# Reshaping a nanobody against a bacterial ATPase, edit by edit

The target is an ATPase from Chitinophaga.

Target sequence: MHPQKIITNTEGKIMEPTSYDLALEAICIKGKEIYGPGYKITSETEPVILKLLTWFLLDEARAAKEGISLNKGILLAGPIGCGKSALMRIFRSLASEVLPFAMISCDQVSLDFAKHGAVAIEQLTTRSFSVNDRPLARCFENLGHEGNLSHYGDKTDLMRMILSVRYDLFIKYGMLTHITTNLDPAEIEERYGYRIRSCMREMFNIIAFPASSPDLRK

Starting nanobody (the binder), numbered sequentially from its first residue: QVQLQESGGGLVQAGGSLRLSCAAAGRDFIPIAMGWFRQAPGKEREFVGTMLRVSGKTYYADSVKGRFIISRDNAKNTVYLQMNSLKPEDTAVYYCAALVLLISAGVDYDYWGQGTQVTVSS

Predicted complex (target, then binder):
Amino acid sequence: MHPQKIITNTEGKIMEPTSYDLALEAICIKGKEIYGPGYKITSETEPVILKLLTWFLLDEARAAKEGISLNKGILLAGPIGCGKSALMRIFRSLASEVLPFAMISCDQVSLDFAKHGAVAIEQLTTRSFSVNDRPLARCFENLGHEGNLSHYGDKTDLMRMILSVRYDLFIKYGMLTHITTNLDPAEIEERYGYRIRSCMREMFNIIAFPASSPDLRK
Amino acid sequence: QVQLQESGGGLVQAGGSLRLSCAAAGRDFIPIAMGWFRQAPGKEREFVGTMLRVSGKTYYADSVKGRFIISRDNAKNTVYLQMNSLKPEDTAVYYCAALVLLISAGVDYDYWGQGTQVTVSS
Repeated sequence: MHPQKIITNTEGKIMEPTSYDLALEAICIKGKEIYGPGYKITSETEPVILKLLTWFLLDEARAAKEGISLNKGILLAGPIGCGKSALMRIFRSLASEVLPFAMISCDQVSLDFAKHGAVAIEQLTTRSFSVNDRPLARCFENLGHEGNLSHYGDKTDLMRMILSVRYDLFIKYGMLTHITTNLDPAEIEERYGYRIRSCMREMFNIIAFPASSPDLRK
Repeated sequence: QVQLQESGGGLVQAGGSLRLSCAAAGRDFIPIAMGWFRQAPGKEREFVGTMLRVSGKTYYADSVKGRFIISRDNAKNTVYLQMNSLKPEDTAVYYCAALVLLISAGVDYDYWGQGTQVTVSS
């Protein structure tokens, strides 16, 4: 596969589709696969998708303009049903060869801990490295919705520990973490504490859907 | 593996028309875009035009804009290039190309046809 630069004519008009144009098409194809043939990118979702594309396409110039750090992970925030996790699944599929990351829901983290104890947490933190010692990026879905399926203590404590350790690994090795959530910053601080909220500010680009975003699952 | 087969090339007088076809055969897949490139003898391959799968938006090189029209038949997985008002400088081998995977900030077509010769005589 051979990259080909976008060619513009002498007046700056684009003769070929941009990587953004093509990525939007790919997102539509995957979105129709997940949500059915009526899925489309709307005027409400397009700005969010373009910010995600800036990050996933590693567009340094646009990232600088938009205040997006290519060295931080993504916290994708928005109301229930706005398509946050579906978008992250689409981007994982599209970027699997270049910017791979695994996805796990916060509920599943609690289930894995109930079954495997500390080993489950280690796999998500201190052992989250490839055989070539490259730190593995991971997306934790639905932060704030981890159910209480056990007596191991509050699930907020598990995610607090995971985020704290992954923050240290981010600082030391550049380990990237992504999150989807419907919590706002105040709710995050209330549930996980000021220290974790402060760490998260350093770890993430915050990209948010509008509070009025429609439910795409209807 | 996807195979692209062009047809419709040939010899035509300046001012005439030709319609090229490109059929995609192979495993089920949905290309993001299908398009056309051409290469005249001794020159580099150049972009002619492309059509996006979902939106149907078309892009053309300035040299062919207004004269060439891309259309498609999704049921046959086929894209067409209607070439009107042909000029001798349109003489080239025309290649169909399909983009299936986007992996970086560039555009890189994954699959190419064998090419079909178009010759425009004065």

Every structure described here is a computer model, and every ranking is a prediction calculated from those modelled interfaces, not a laboratory measurement.

## Step 1: Ile30His/Ile32Phe

Both edits fall in CDR1 of the starting design, which serves as the first baseline. The pair ranks far worse, so the baseline stays. In the baseline, Ile30 rests against the target's Ile29, while Ile32 sits against the target's Leu22, Glu25 and Ala26. With the edits in place, the model finds no placement it can trust, so any new contacts can't be read. A likely factor is that histidine is more polar and phenylalanine bulkier than the isoleucines they replace, but the pair doesn't show which edit does the harm.

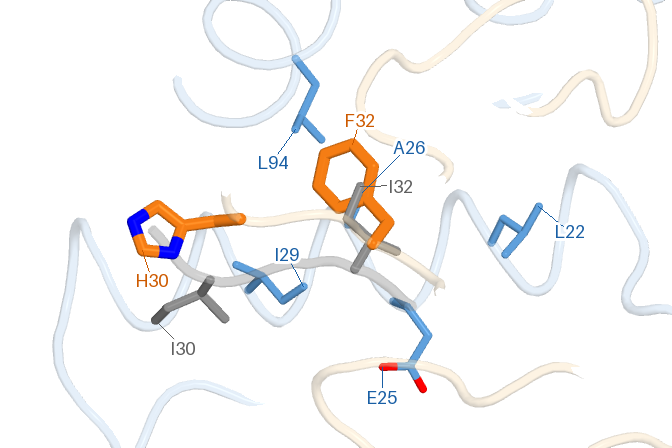
Ile30His/Ile32Phe in close-up, with the old side chains gray, the new ones orange and the target's Leu22, Glu25, Ala26, Ile29 and Leu94 blue. Throughout, dashed lines are the polar contacts of just the one model drawn; the description keeps to bonds found in a majority of the models.

## Step 2: Val54Ile

This CDR2 edit adds one carbon to a nonpolar side chain. It ranks about level with the baseline and is not carried forward. Val54 touches the target's Glu25, Cys28 and Ile29, and its backbone hydrogen-bonds to Glu25. Ile54 keeps all of that and also reaches the target's Lys32. The extra contact brings no predicted gain, perhaps because the two side chains are so alike in character.

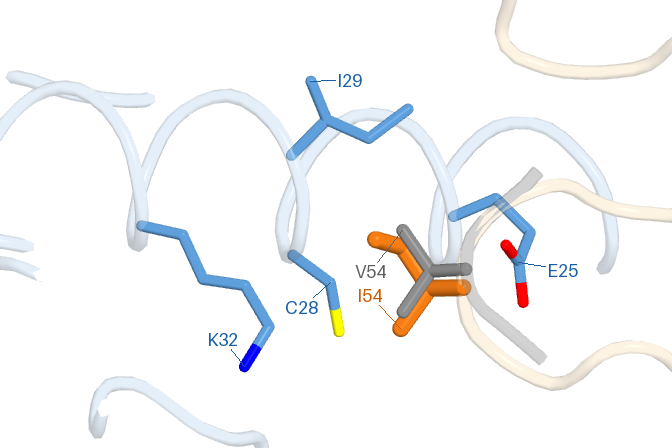
Val54Ile beside the target's Glu25, Cys28, Ile29 and Lys32.

## Step 3: Asp110Ser

Asp110 lies late in CDR3, and the edit swaps its negative charge for a small polar group. The result is no real change in rank, and the baseline is kept. Neither the aspartate nor the serine holds a steady contact with the target, which fits the flat outcome. Elsewhere, the binder's Val107 picks up a contact with the target's Ser19, but this doesn't lift the ranking.

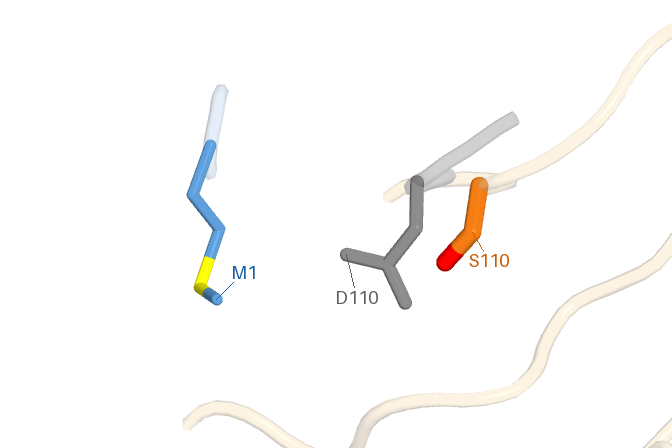
Asp110Ser, with the target's Met1 drawn nearby.

## Step 4: Ile30Leu/Asp108Gly

One edit returns to CDR1 and the other is in CDR3. Together they rank worse than the baseline, which is retained. Ile30 sits against the target's Ile29, whereas Asp108 only grazes the target's Gln4. The model gives no dependable pose for the edited pair. Leucine is as greasy as isoleucine, so lost hydrophobicity at position 30 can't be the explanation; shape there, or the flexibility that glycine brings, may matter. The contacts don't settle it.

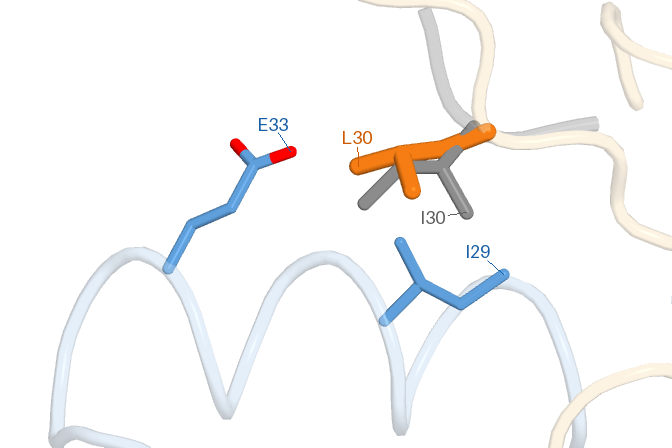
Ile30Leu, from the paired edit, near the target's Ile29 and Glu33.

## Step 5: Leu52Ile/Tyr59Asp

Both edits are in CDR2, and the pair ranks far worse. The baseline is unchanged. Before the edits, Leu52 covers the target's Pro17 and Glu25, while Tyr59 lies against Glu16 and Pro17 and hydrogen-bonds to Asp21. Afterwards, the modelled pose is too uncertain to interpret. Aspartate probably suits this spot badly: it gives up the tyrosine's ring and puts a negative charge near two target acids, Glu16 and Asp21. Leu52Ile is a milder change, but its share is unknown.

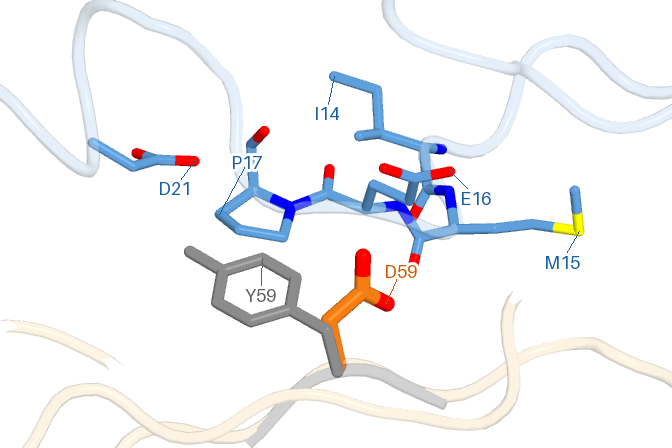
Tyr59Asp laid onto the earlier design's pose, with the target's Ile14, Met15, Glu16, Pro17 and Asp21.

## Step 6: Ile32Met/Ser104Ala

The first edit puts a longer, unbranched side chain in CDR1, and the second removes a hydroxyl in CDR3. This combination ranks worse, leaving the baseline in place. Ile32 has its contacts with the target's Leu22, Glu25 and Ala26, while Ser104 makes only slight contact with Leu57. No reliable pose emerges for the variant. Methionine is still nonpolar, so its different shape and greater flexibility are possible reasons, though the serine edit can't be ruled out.

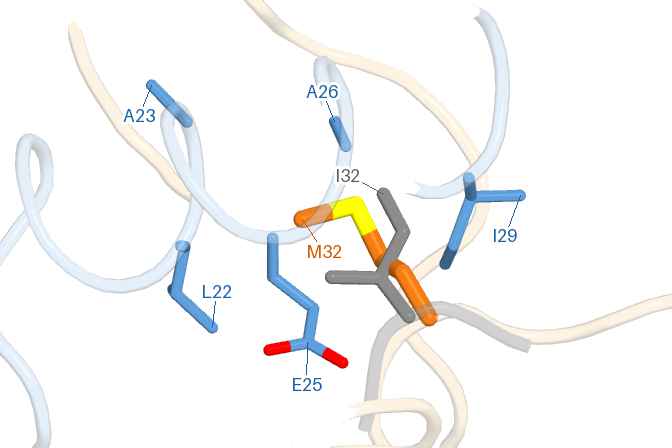
Ile32Met, from the paired edit, by the target's Leu22, Ala23, Glu25, Ala26 and Ile29.

## Step 7: Ile32Val/Arg53Ser

Here CDR1 loses one carbon at position 32, and CDR2 exchanges a large, positively charged side chain for a small one. The pair ranks better and becomes the new baseline, so both edits are carried forward. Val32 still touches the target's Leu22, Glu25 and Ala26, and residue 53 still hydrogen-bonds to Glu25 through its backbone, a link that doesn't depend on the arginine side chain. The binder also shifts: Ile103 gains the target's Phe91 and Leu94, while Leu102 lets go of Ala23. The new nonpolar contacts may contribute to the gain, but neither edit can claim it alone.

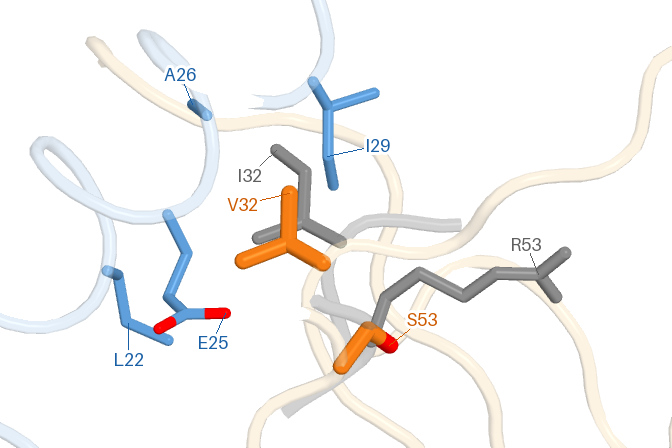
Ile32Val/Arg53Ser with the target's Leu22, Glu25, Ala26 and Ile29.

## Step 8: Ser55Phe/Ile103Val

A large aromatic ring replaces a small CDR2 serine, while a CDR3 isoleucine is trimmed by one carbon. The double edit ranks far worse and is dropped. In the baseline, Ser55 hydrogen-bonds to the target's Glu25 through both its backbone and its side chain. Phe55 keeps only the backbone bond, adding contacts with Leu24, Glu25 and Cys28. Ile103 had touched Leu57, Phe91, Leu94 and Ala95; Val103 holds none of them steadily. The pose moves, and Leu102 regains Ala23. Losing both the serine's polar link and the isoleucine's nonpolar contacts plausibly explains the fall, in unknown proportions.

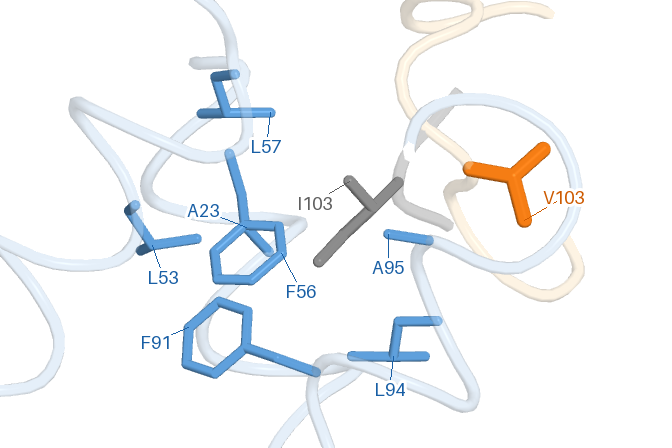
Ile103Val, from the paired edit, near the target's Ala23, Leu53, Phe56, Leu57, Phe91, Leu94 and Ala95.

## Step 9: Ala105Ile

This edit enlarges a small nonpolar residue in CDR3. It ranks about the same as the baseline, which carries on without it. Ala105 has no lasting contact with the target, and Ile105 manages only a light touch on Leu58. That the larger side chain finds so little to cover is consistent with the flat result.

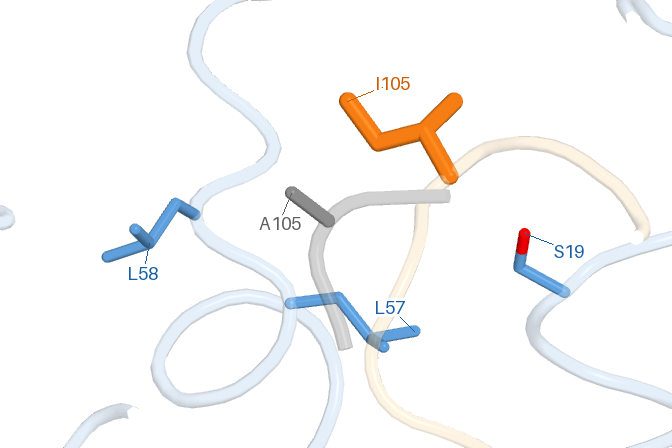
Ala105Ile, with the old binder laid onto the new pose, beside the target's Ser19, Leu57 and Leu58.

## Step 10: Val32Gly/Ser104Ile

CDR1 gives up a side chain, while CDR3 gains a nonpolar one. The outcome is a far worse rank, and the baseline holds. Val32 had been touching the target's Leu22, Glu25 and Ala26; Ser104 had only a faint contact with Val98. The new pose can't be relied on. Glycine has no side chain with which to replace the valine's contacts, a probable part of the loss, although the isoleucine at 104 may also hurt.

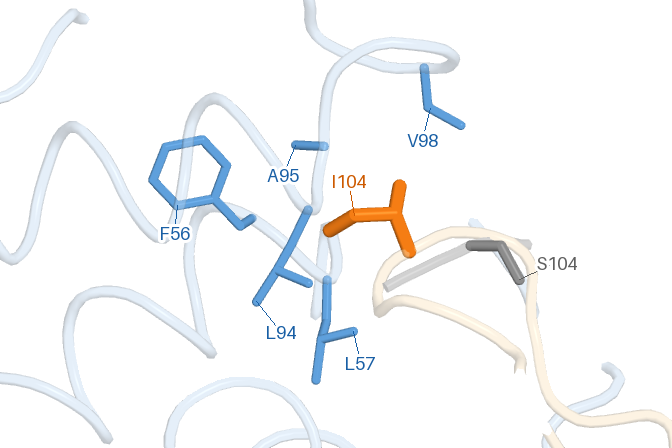
Ser104Ile, from the paired edit, with the target's Phe56, Leu57, Leu94, Ala95 and Val98.

## Step 11: Leu52Lys/Ser55Arg

Two positively charged side chains enter CDR2. The pair ranks far worse, and the baseline remains. Leu52 had covered the target's Pro17 and Glu25, and Ser55 had bonded to Glu25 through backbone and side chain. The edited interface has no trustworthy pose. On charge alone, lysine and arginine might be expected to suit Glu25, so attraction evidently isn't enough here; the cost may lie in replacing a nonpolar residue and a small one with long, charged chains.

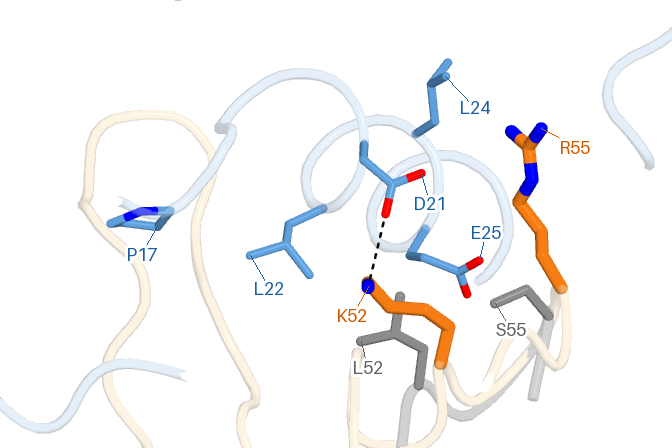
Leu52Lys/Ser55Arg around the target's Pro17, Asp21, Leu22, Leu24 and Glu25.

## Step 12: Tyr59Gly/Ile103Leu

One edit strips the side chain from a CDR2 tyrosine; the other swaps one branched nonpolar residue for another in CDR3. They rank worse together, so neither is adopted. Tyr59 loses its contact with the target's Pro17 and its hydrogen bond to Asp21, leaving Gly59 just brushing Glu16. Leu103, by contrast, keeps Leu57, Phe91, Leu94 and Ala95, adds Ala23 and Leu53, and forms a backbone hydrogen bond with Leu94. As the pose shifts, Leu52 gains Asp21 and Leu22, Lys57 forms a salt bridge with Asp21, and Phe47 loses Glu16. Those gains don't rescue the ranking, which suggests that the missing tyrosine is costly.

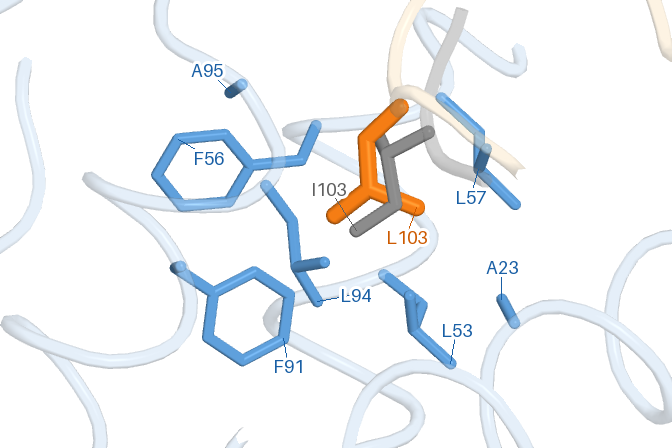
Ile103Leu, from the paired edit, among the target's Ala23, Leu53, Phe56, Leu57, Phe91, Leu94 and Ala95.

## Step 13: Tyr59Glu/Leu102Gly

An acid takes the place of the CDR2 tyrosine, and a CDR3 leucine is cut back to glycine. This ranks far worse, and the baseline stands. Tyr59 contributes contacts with the target's Glu16 and Pro17 and a hydrogen bond to Asp21; Leu102 covers Ala26. No firm pose is predicted after the change. Glutamate would bring negative charge towards Glu16 and Asp21, a likely handicap, while glycine removes the leucine's nonpolar surface. The two effects can't be separated.

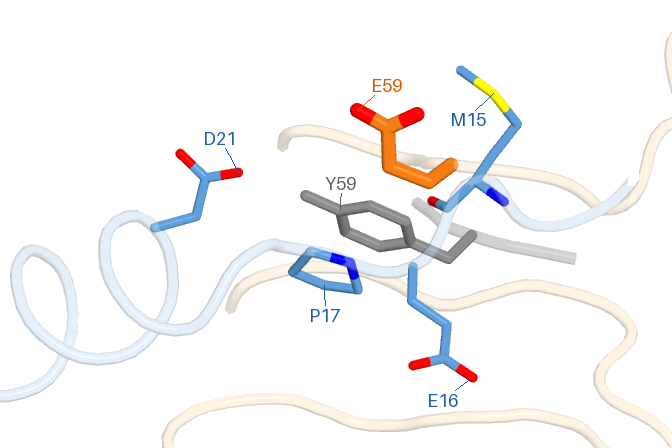
Tyr59Glu, from the paired edit, facing the target's Met15, Glu16, Pro17 and Asp21.

## Step 14: Leu99Lys

This single edit puts a positive charge at the start of CDR3. It ranks better and is carried forward as the new baseline. Leu99 touches the target's Leu22, and so does Lys99, whose long carbon chain can still offer nonpolar surface. The recorded contact is therefore the same before and after, and it doesn't explain the improvement.

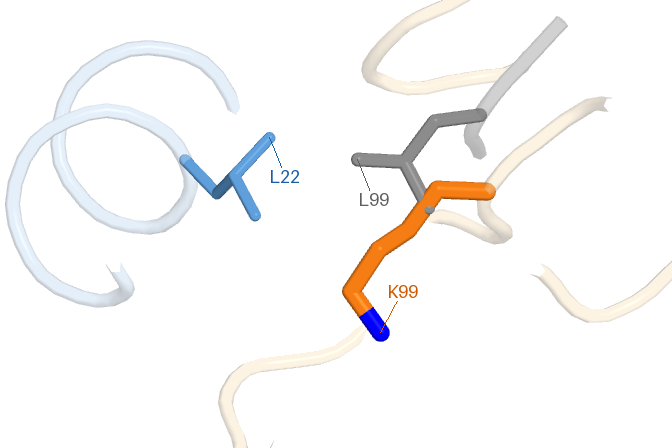
Leu99Lys against the target's Leu22.

## Step 15: Val54Ile/Ala105Pro

The CDR2 edit from Step 2 returns, now joined by a proline in CDR3. The pair ranks better, and both edits enter the baseline. Ile54 retains its backbone hydrogen bond to the target's Glu25 and its contact with Ile29, though it no longer rests against Glu25. Ala105 had only skimmed Ser19 and Leu57, whereas Pro105 sits firmly against Leu57 and Leu58. That added nonpolar contact may help. Val54Ile alone made no difference on the starting design, but the baseline has since changed, so the credit remains shared.

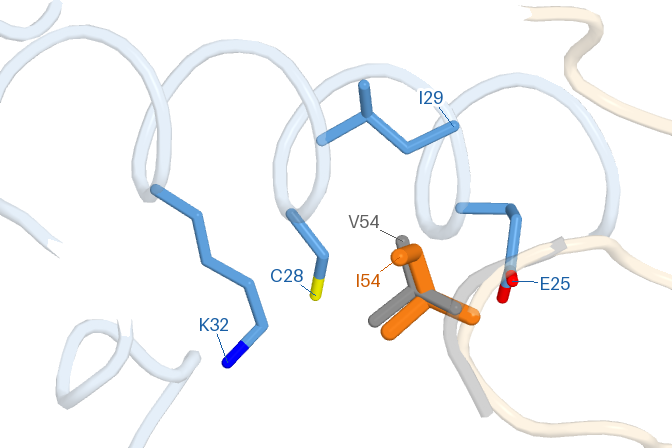
Val54Ile, from the paired edit, with the target's Glu25, Cys28, Ile29 and Lys32.

## Step 16: Val32Arg/Leu101Trp

CDR1 receives a long, positively charged side chain, and CDR3 a large aromatic one. The pair ranks far worse and is set aside. Val32 had touched the target's Leu22, Glu25 and Ala26, and Leu101 had covered Ala26, Ile29 and Leu94. The variant's pose is unreliable. Arginine could in principle attract Glu25, but it is a poor match for the nonpolar Leu22 and Ala26; the tryptophan's bulk may add to the problem.

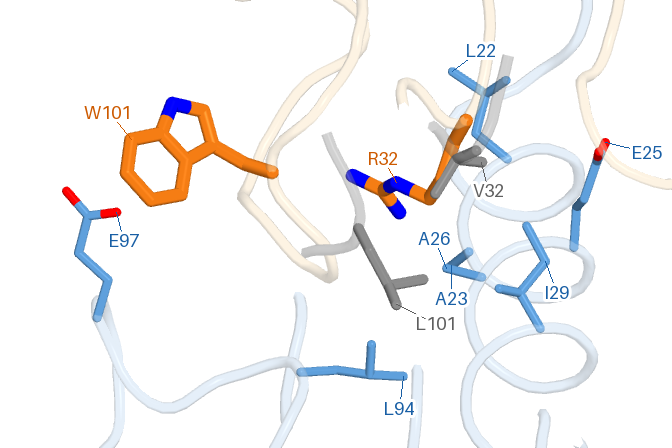
Val32Arg/Leu101Trp near the target's Leu22, Ala23, Glu25, Ala26, Ile29, Leu94 and Glu97.

## The final design

The overall best is the baseline from Step 15. It carries Ile32Val, Arg53Ser, Val54Ile, Leu99Lys and Ala105Pro, and is predicted to rank far better than the starting design, with a confidently modelled interface.

Final nanobody: QVQLQESGGGLVQAGGSLRLSCAAAGRDFIPVAMGWFRQAPGKEREFVGTMLSISGKTYYADSVKGRFIISRDNAKNTVYLQMNSLKPEDTAVYYCAAKVLLISPGVDYDYWGQGTQVTVSS

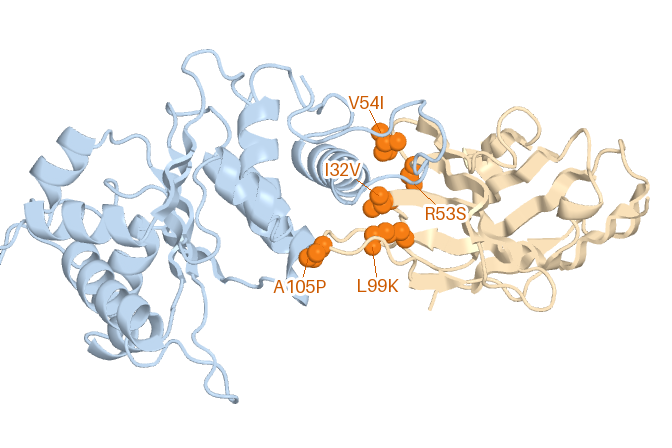
The whole final complex, with the target pale blue, the binder pale orange and the side chains that differ from the start shown as orange spheres.

## What this target wants from a binder

The predictions favor a largely nonpolar binder surface with a few well-placed polar links. In CDR1, position 32 meets the target's Leu22, Glu25 and Ala26, and a compact, branched nonpolar residue serves best: valine is in the final design, while phenylalanine, methionine, glycine and arginine all appear in pairs that lose ground. Position 30 is less clear, since both of its replacements were tried alongside other edits.

In CDR2, the backbone of residues 53 to 55 hydrogen-bonds to the target's Glu25. Ser55 adds a side-chain bond, and the pairs that replace it with phenylalanine or arginine fare far worse. Leucine is the safer choice at 52, although isoleucine and lysine were never tested there alone. Tyr59 looks especially valuable, combining contacts along Met15, Glu16 and Pro17 with a hydrogen bond to Asp21. Every pair that removes it drops in rank, and acids look particularly unpromising beside Glu16 and Asp21.

In CDR3, Leu101, Leu102 and Ile103 cover nonpolar stretches of the target around Ala26, Ile29, Phe91 and Leu94. Keeping them is prudent, though each was altered only in combination. Lysine is favored at 99, for reasons the contacts don't reveal, and proline at 105 is promising against Leu57 and Leu58.

Two cautions follow. An opposite charge near Glu25 doesn't make up for a poorly suited side chain, and more contacts don't guarantee a better predicted rank.